Side-chain swaps in a nanobody designed against MtbC1

The target was the methanogenic corrinoid protein MtbC1 from Solirubrobacter, or possibly one domain of it: MSLDEHRTDFLDALLARDSARARGVVEAALENGTPVPDLYLSVLAPALREVGHRWAMGELNVAEEHYATAIAQSILDGLSRRLPRAERDGRLAVVTGTPGEQHALGARMVGDFLEADGWEVIQLGPGVPAEDLFALVEREQPDLVALSTATAGALDGVAEVLGGLARLSPRPFVVAGGQVWTASTRSTALELGADHVEQDPRQLVAYLYERIPPPG

The starting binder was a nanobody (VHH) of 123 residues: QLQLVESGGGLVQAGGSLRLSCTASGWAKTMGWFRQGPGKEREFVASILVIFGITNYADSVKGRFTISRDNAKNTLYLQMNSLKSEDTAVYYCAAGVRVLLKEVLGVDDMDYWGKGTRVTVSS

Predicted structure:
């Protein structure tokens, strides 16, 4: 079964509220030698993107979206334990979703890949007010703040966070990511204060080594 | 300092198979195999991105060679099938400290090297 077929079956299982079937899709892929990052990027992320899209279109209610997200969260917990992990290399990232969004699974995936690459990651859950994020960043002095945004409804929160981070002294390096950004909208994130826009975690990891290399 | 120790080289008849191993003393984000044939420069053979599991192969070995890694043993493998006389070379294990998304890696992309293991393919 191809990754596309796994993605379709996984999405169908989420929409049917069938957690055993959703786990079975992932387990079958692992048994066939599918790398864990392929499951993150080609199965789970696209399925969650489609669940979020259907919720935004009114095709799912909040309970249905929450149930699908909870299944995916449980599966991600198992997959994250299987990721190969580099030793910590002295870089610190704050990884967060956007104020106004209920879930931060995109941010969770980014955090998992950064951690696998050797970063120390402060992974924020959903619902962190912007002022509390700013206080954390001033206190911890991270090398990176990664802001993940899934929907256009969160763009006011994006503007608030990016603008506030840009005014901190010292200013942190800020990457904007997530499904809200397209080729035509990436310049908006930069104008709002992001230093880089990246939606592919593999490209992000490679880019960050060049821009923020490990000390020593 | 990352140490890389290759093994598995030897003499094999054309059409035969060998499996090379490379044990690493520590963590690397990109690992790969390079080779240097008689009178030639060291050239890329295959790579794996450790975190992402992405593999790449030189065109000359696609379909015949398979790179893999055992994360628990920190050991890199190269399964070489359908060997040809032009595969005769010293094979080097190499490791890089960064994720490299190139489909073909150069010698300058890698940070650590093994001493090499000799493969001779007789006709």
């Amino acid at each position: 079964m191809s990754l596309d077929e796994h993605r379709t079956d996984f999405l169908d299982a989420l929409l049917a509220r069938d957690s055993a079937r959703a786990r079975g899709v992932v387990e079958a892929a692992l048994e066939n030698g599918t790398p864990v990052p392929d499951l993150y990027l080609s199965v789970l992320a696209p399925a969650l993107r489609e669940v979020g899209h259907r919720w935004a279109m009114g095709e799912l209610n909040v309970a249905e979206e929450h149930y699908a997200t909870a299944i995916a969260q449980s599966i991600l917990d198992g997959l994250s334990r299987r990721l190969p992990r580099a030793e910590r290399d002295g870089r610190l990232a704050v990884v967060t979703g956007t104020p106004g969004e209920q879930h931060a699974l995109g941010a969770r995936m980014v955090g998992d890949f950064l951690e696998a690459d050797g970063w120390e990651v402060i992974q924020l859950g959903p619902g962190v007010p912007a002022e509390d994020l700013f206080a954390l960043v001033e206190r911890e002095q991270p090398d990176l703040v990664a802001l993940s945004t899934a929907t256009a409804g969160a763009l006011d929160g994006v503007a608030e966070v990016l603008g506030g981070l840009a005014r901190l002294s010292p200013r942190p390096f800020v990457v904007a990511g997530g499904q809200v950004w397209t080729a035509s909208t990436r310049s908006t994130a930069l104008e709002l204060g992001a230093d880089h826009v990246e939606q592919d975690p593999r490209q992000l990891v490679a880019y960050l080594y060049e821009r923020i290399p490990p000390p020593g | 300092q990352l140490q890389l120790v290759e093994s598995g080289g030897g003499l094999v008849q054309a059409g035969g198979s060998l499996r090379l191993s490379c044990t690493a003393s520590g963590w690397a984000k990109t690992m790969g195999w390079f080779r240097q044939g008689p009178g030639k420069e060291r050239e890329f053979v295959a790579s794996i991105l450790v975190i992402f599991g992405i593999t790449n192969y030189a065109d000359s070995v696609k379909g015949r060679f398979t790179i893999s890694r055992d994360n628990a043993k920190n050991t890199l493998y190269l399964q070489m099938n359908s060997l040809k006389s032009e595969d005769t070379a010293v094979y080097y294990c190499a490791a890089g400290v960064r994720v490299l998304l190139k489909e073909v890696l150069g010698v300058d992309d890698m940070d650590y090297w093994g001493k090499g293991t000799r493969v001779t393919v007789s006709s």

The site was largely helical, taking in target residues P37, F113, A116, D117 and a stretch from P201 to E210. Target loops added P35, P214 and a segment from P84 to R91. Numbering runs sequentially along each chain and follows no antibody scheme. Every structure and binding outcome here was predicted by computer, and none was measured. Each variant was made from the best design so far, called the working design, and compared with it.

The first variant swapped F to W at binder position 52, where the phenylalanine lay against target P37, F113, R202 and V205. It was predicted to bind worse and was set aside. No reliable structure of the complex emerged, so the idea that the larger ring fitted poorly in this version of the binder was only a guess.

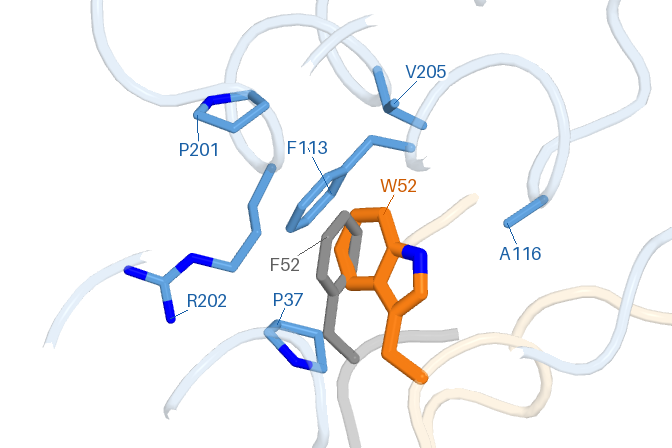
F to W at position 52, with the old side chain in gray, the new one in orange and target residues, including P37, F113, R202 and V205, in blue. These views use one predicted model apiece and draw its polar contacts as dashes; the discussion ignores those that don't recur across predictions.

The next variant combined W to S at position 27 with R to K at position 98. Binder W27 had covered target P84, R85 and A86, while R98 had rested on target Y209. The pair was predicted to bind worse, and the binder's placement became uncertain. Losing the broad ring or shortening the basic side chain could each have been responsible.

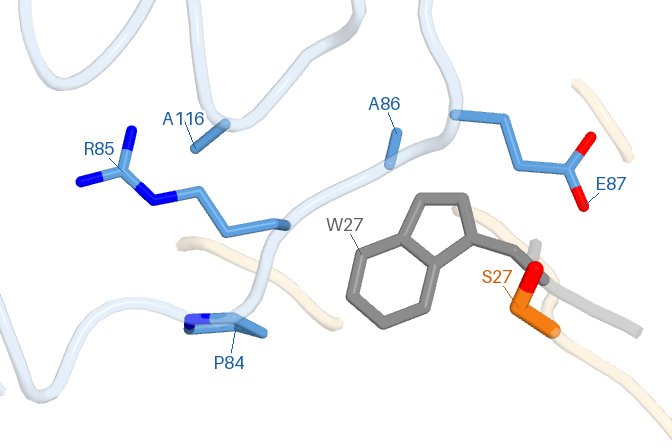
W to S at position 27, beside target P84, R85, A86 and E87.

Position 98 was then changed alone, from R to L, again replacing the arginine that touched target Y209. Predicted binding was far worse, with no dependable picture of the new contacts. Leucine is branched and uncharged, which suggested that a hydrophobic surface could not stand in for the reach or charge of arginine.

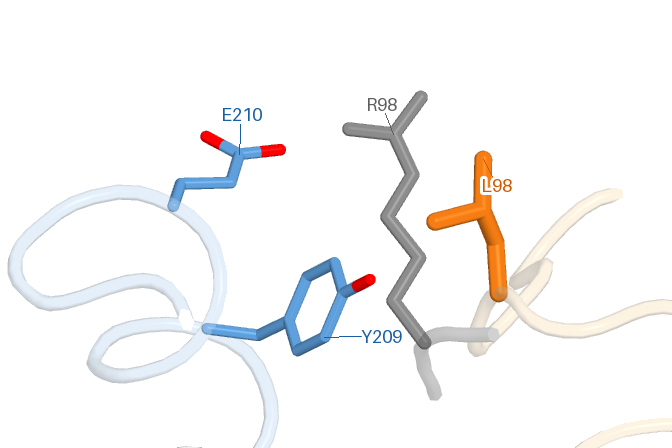
R to L at position 98, with target Y209 and E210.

A swap of G to S at position 53 altered a residue that only grazed target P35. This variant was predicted to bind better and became the working design. The serine sat against P35, so its small side chain probably filled space that glycine had left empty.

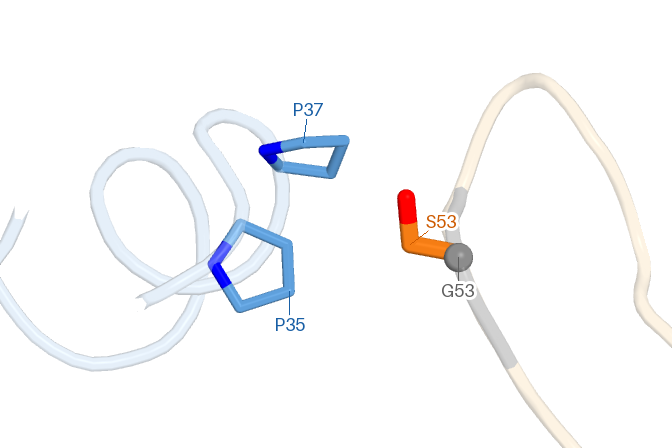
G to S at position 53, near target P35 and P37.

Two swaps followed together, V to A at position 50 and R to P at position 98. Binder V50 had brushed target P84, while R98 now lay on target Y209 and formed a salt bridge with E210. The variant was predicted to bind far worse and could not be placed with confidence. Proline cannot form that bridge and also restricts the backbone. Harm at position 98 would agree with the leucine result, although the alanine may have shared the blame.

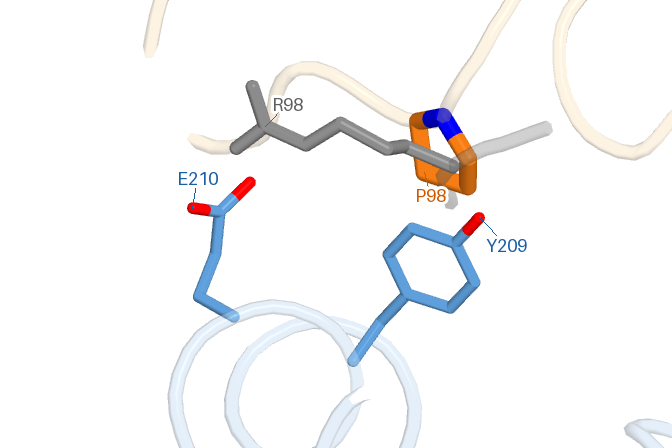
R to P at position 98, with target Y209 and E210.

At position 29, K was swapped to Q. The lysine had pressed against target D117, made a salt bridge with it and hydrogen-bonded to its backbone, all close to the like charge of target R91. The prediction was for far worse binding, and the bound arrangement was unclear. Glutamine can donate hydrogen bonds but is neutral, so the positive charge seemed to matter despite the nearby arginine.

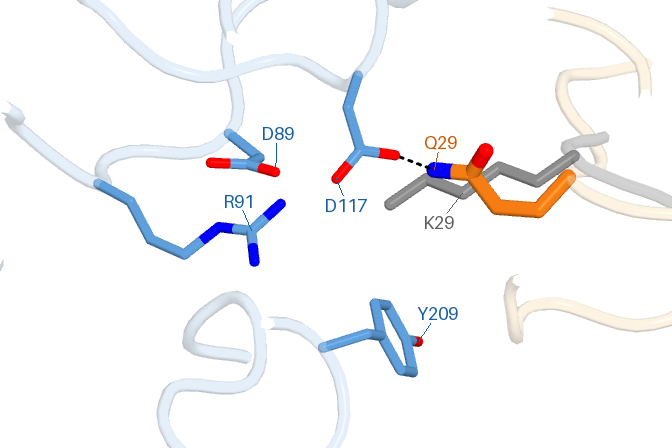
K to Q at position 29, among target D89, R91, D117 and Y209.

Another variant put R in place of K at position 29, the same lysine that paired with target D117. It was predicted to bind far better and was carried forward. R29 kept the interactions with D117 and remained near R91, while adding a salt bridge to target D89 and contact with Y209. Arginine spreads its charge over a wide, flat group, which probably let it engage both acids at once.

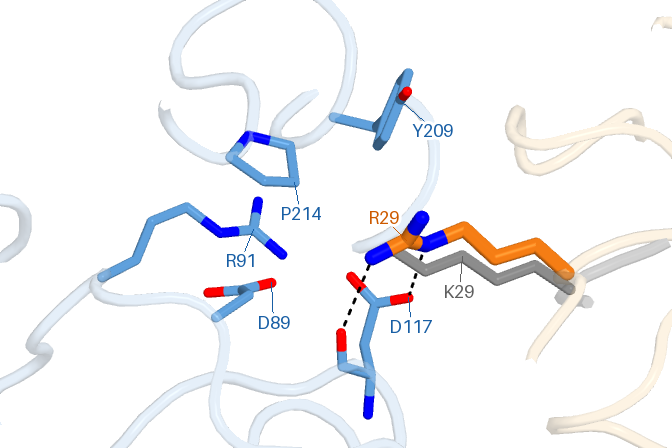
K to R at position 29, among target D89, R91, D117, Y209 and P214.

With R29 and S53 in place, W was swapped to F at position 27, where the tryptophan spanned target P84, R85 and A86. Predicted binding was about the same, and the working design kept W27. The phenylalanine held R85 and A86 but lost P84, while a backbone hydrogen bond appeared between binder V97 and target Y209. A smaller aromatic ring seemed adequate, though the loss and gain may also have offset each other.

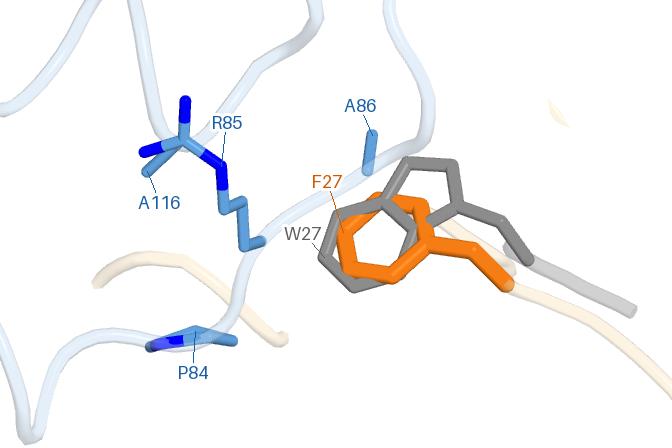
W to F at position 27, with target P84, R85, A86 and A116.

Next came F to S at position 52, whose ring by then touched target P201 as well as P37, F113, R202 and V205. This variant was predicted to bind far worse. Serine reached only R202. Elsewhere, binder R29 lost its bridge to D89 and its close packing against D117, and binder L101 lost target Q203. Emptying this largely hydrophobic patch apparently loosened other parts of the interface too.

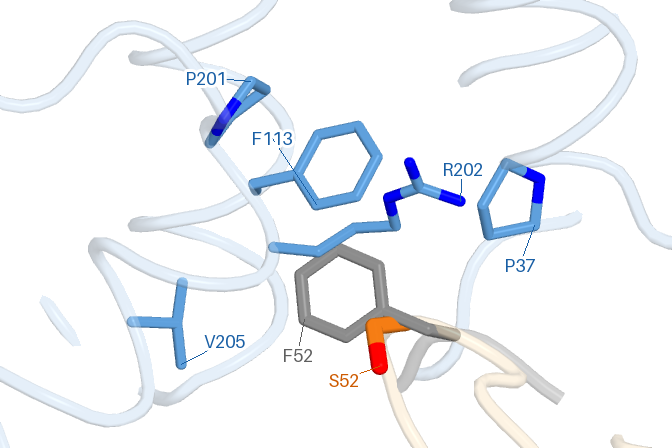
F to S at position 52, facing target P37, F113, P201, R202 and V205.

A swap of W to L at position 27 again replaced the ring lying across target P84, R85 and A86. The result was predicted to bind worse. Leucine touched only A86, which suggested that a flat aromatic face covered this target loop better than a branched aliphatic chain did.

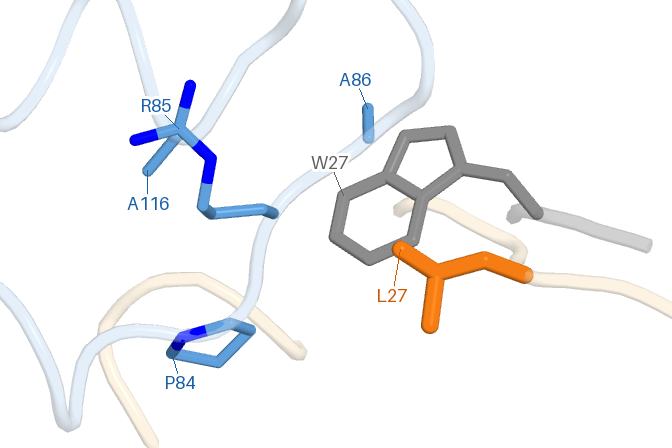
W to L at position 27, with target P84, R85, A86 and A116.

At position 51, I was swapped to Y, replacing a side chain nestled against target A116 and D117. Binding was predicted to be far worse, and no trustworthy structure was obtained. Tyrosine may have been too bulky for a spot beside D117, the acid that binder R29 also used.

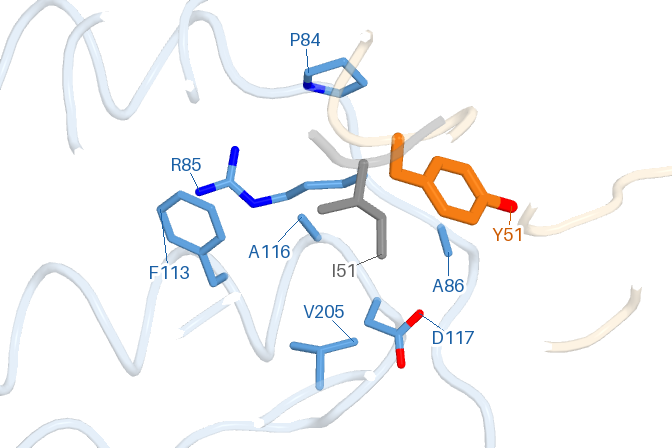
I to Y at position 51, with target residues including F113, A116 and D117.

Another variant changed F to I at position 52, within the patch formed by target P37, F113, P201, R202 and V205. It was predicted to bind far worse, and its contacts could not be assigned reliably. Isoleucine is hydrophobic but smaller and branched near the backbone, so size or shape probably counted here.

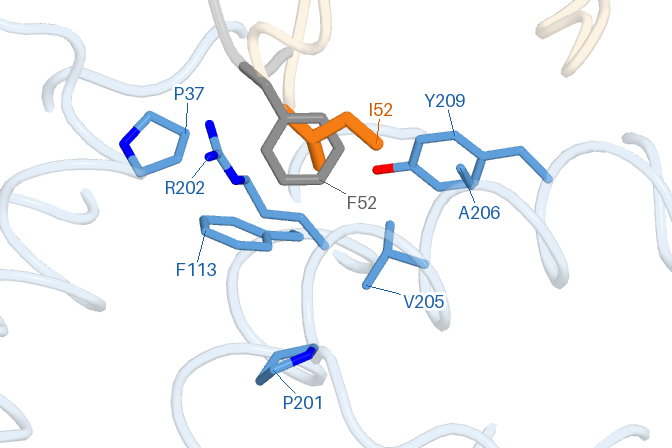
F to I at position 52, with target residues including P37, F113, R202 and V205.

The same phenylalanine, on the same target patch, was then replaced in a swap of F to L at position 52. This too was predicted to bind far worse, with the binder's position left in doubt. Moving the branch farther from the backbone had not helped, and together the serine, isoleucine and leucine results pointed to a need for an aromatic ring.

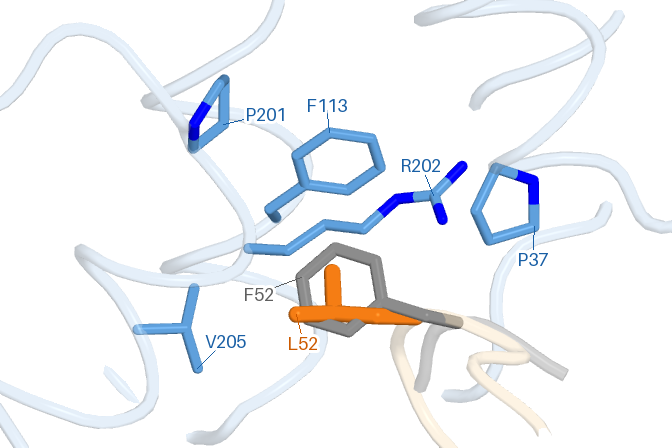
F to L at position 52, facing target P37, F113, P201, R202 and V205.

A double variant joined F to W at position 52 with I to N at position 54. F52 had occupied its usual patch, and I54 had leaned on target R202. The pair was predicted to bind better, and both swaps entered the working design. W52 touched the same target residues as phenylalanine had. N54 stayed against R202 and added a hydrogen bond to it, and binder L49 now met R202 as well.

Tryptophan alone had fared worse in the starting design, so its effect may have depended on its neighbors, or a gain from asparagine may have outweighed its cost. N54 was never tried alone, and R29 and S53 had arrived in the meantime, so neither swap could be given the credit.

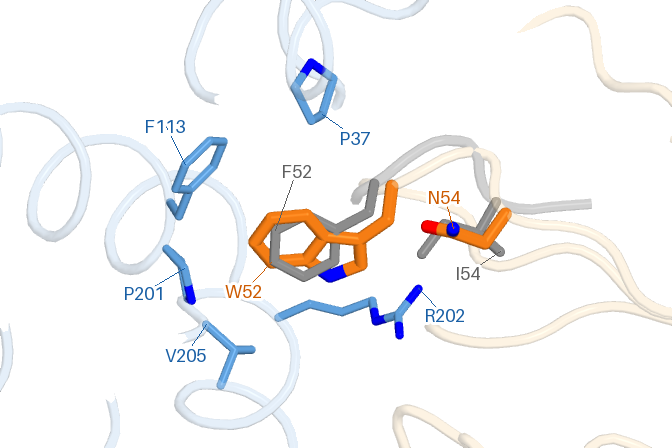
F to W at position 52 and I to N at position 54, with target P37, F113, P201, R202 and V205.

The next pair was V to W at position 97 and L to I at position 101. Binder V97 had rested on target Y209, and L101 on target R202, Q203 and A206. Far worse binding was predicted. Despite its size, W97 made only glancing contact with Y209, while I101 kept Q203 and A206 but lost R202. Both new shapes seemed to fit this helix less well, and their effects could not be separated.

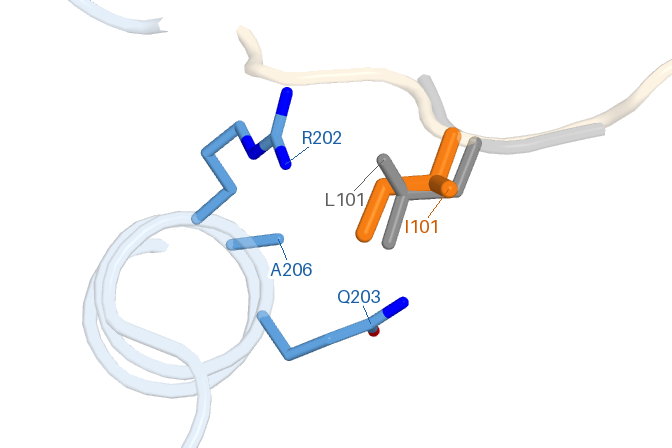
L to I at position 101, beside target R202, Q203 and A206.

The swap of W to F at position 27 was repeated in the updated working design, where tryptophan still covered target P84, R85 and A86. Predicted binding was essentially unchanged, and W27 stayed. This time phenylalanine kept all those contacts, and binder V50 settled against P84. The result supported the view that either ring suited this loop.

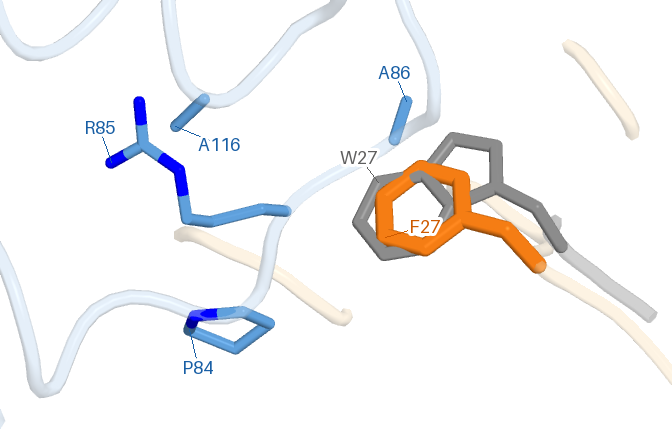
W to F at position 27, shown against target P84, R85, A86 and A116.

The best design overall carried K to R at position 29, F to W at position 52, G to S at position 53 and I to N at position 54. It was predicted to bind far better than the start, and its interface was modelled with confidence.

Its sequence was: QLQLVESGGGLVQAGGSLRLSCTASGWARTMGWFRQGPGKEREFVASILVIWSNTNYADSVKGRFTISRDNAKNTLYLQMNSLKSEDTAVYYCAAGVRVLLKEVLGVDDMDYWGKGTRVTVSS

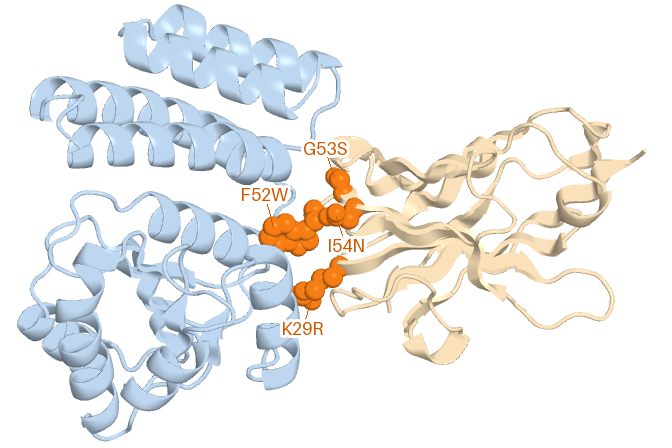
The whole final complex, with the target in pale blue, the binder in pale orange and the side chains that differ from the start as orange spheres.

Against this target, the predictions favored an arginine at binder position 29, reaching target D89 and D117, and an aromatic ring at position 52, on the patch around target P37, F113 and V205. Tryptophan was favored there only in a design that also held R29, S53 and N54. Serine was preferred to glycine at position 53, beside target P35, and asparagine at position 54 offered a hydrogen bond to target R202. Position 27 accepted either W or F over the target loop from P84 to A86. The predictions also favored keeping binder I51 against target A116 and D117, binder R98 against target Y209 and E210, and binder V97 and L101 along that same helix.

The single swaps to avoid, by these predictions, were neutral glutamine at position 29, a nonaromatic side chain at position 52, leucine at position 27 or 98, and bulky tyrosine at position 51. Proline or lysine at position 98, serine at 27, alanine at 50, tryptophan at 97 and isoleucine at 101 appeared only in disfavored pairs, so the case against each was less certain.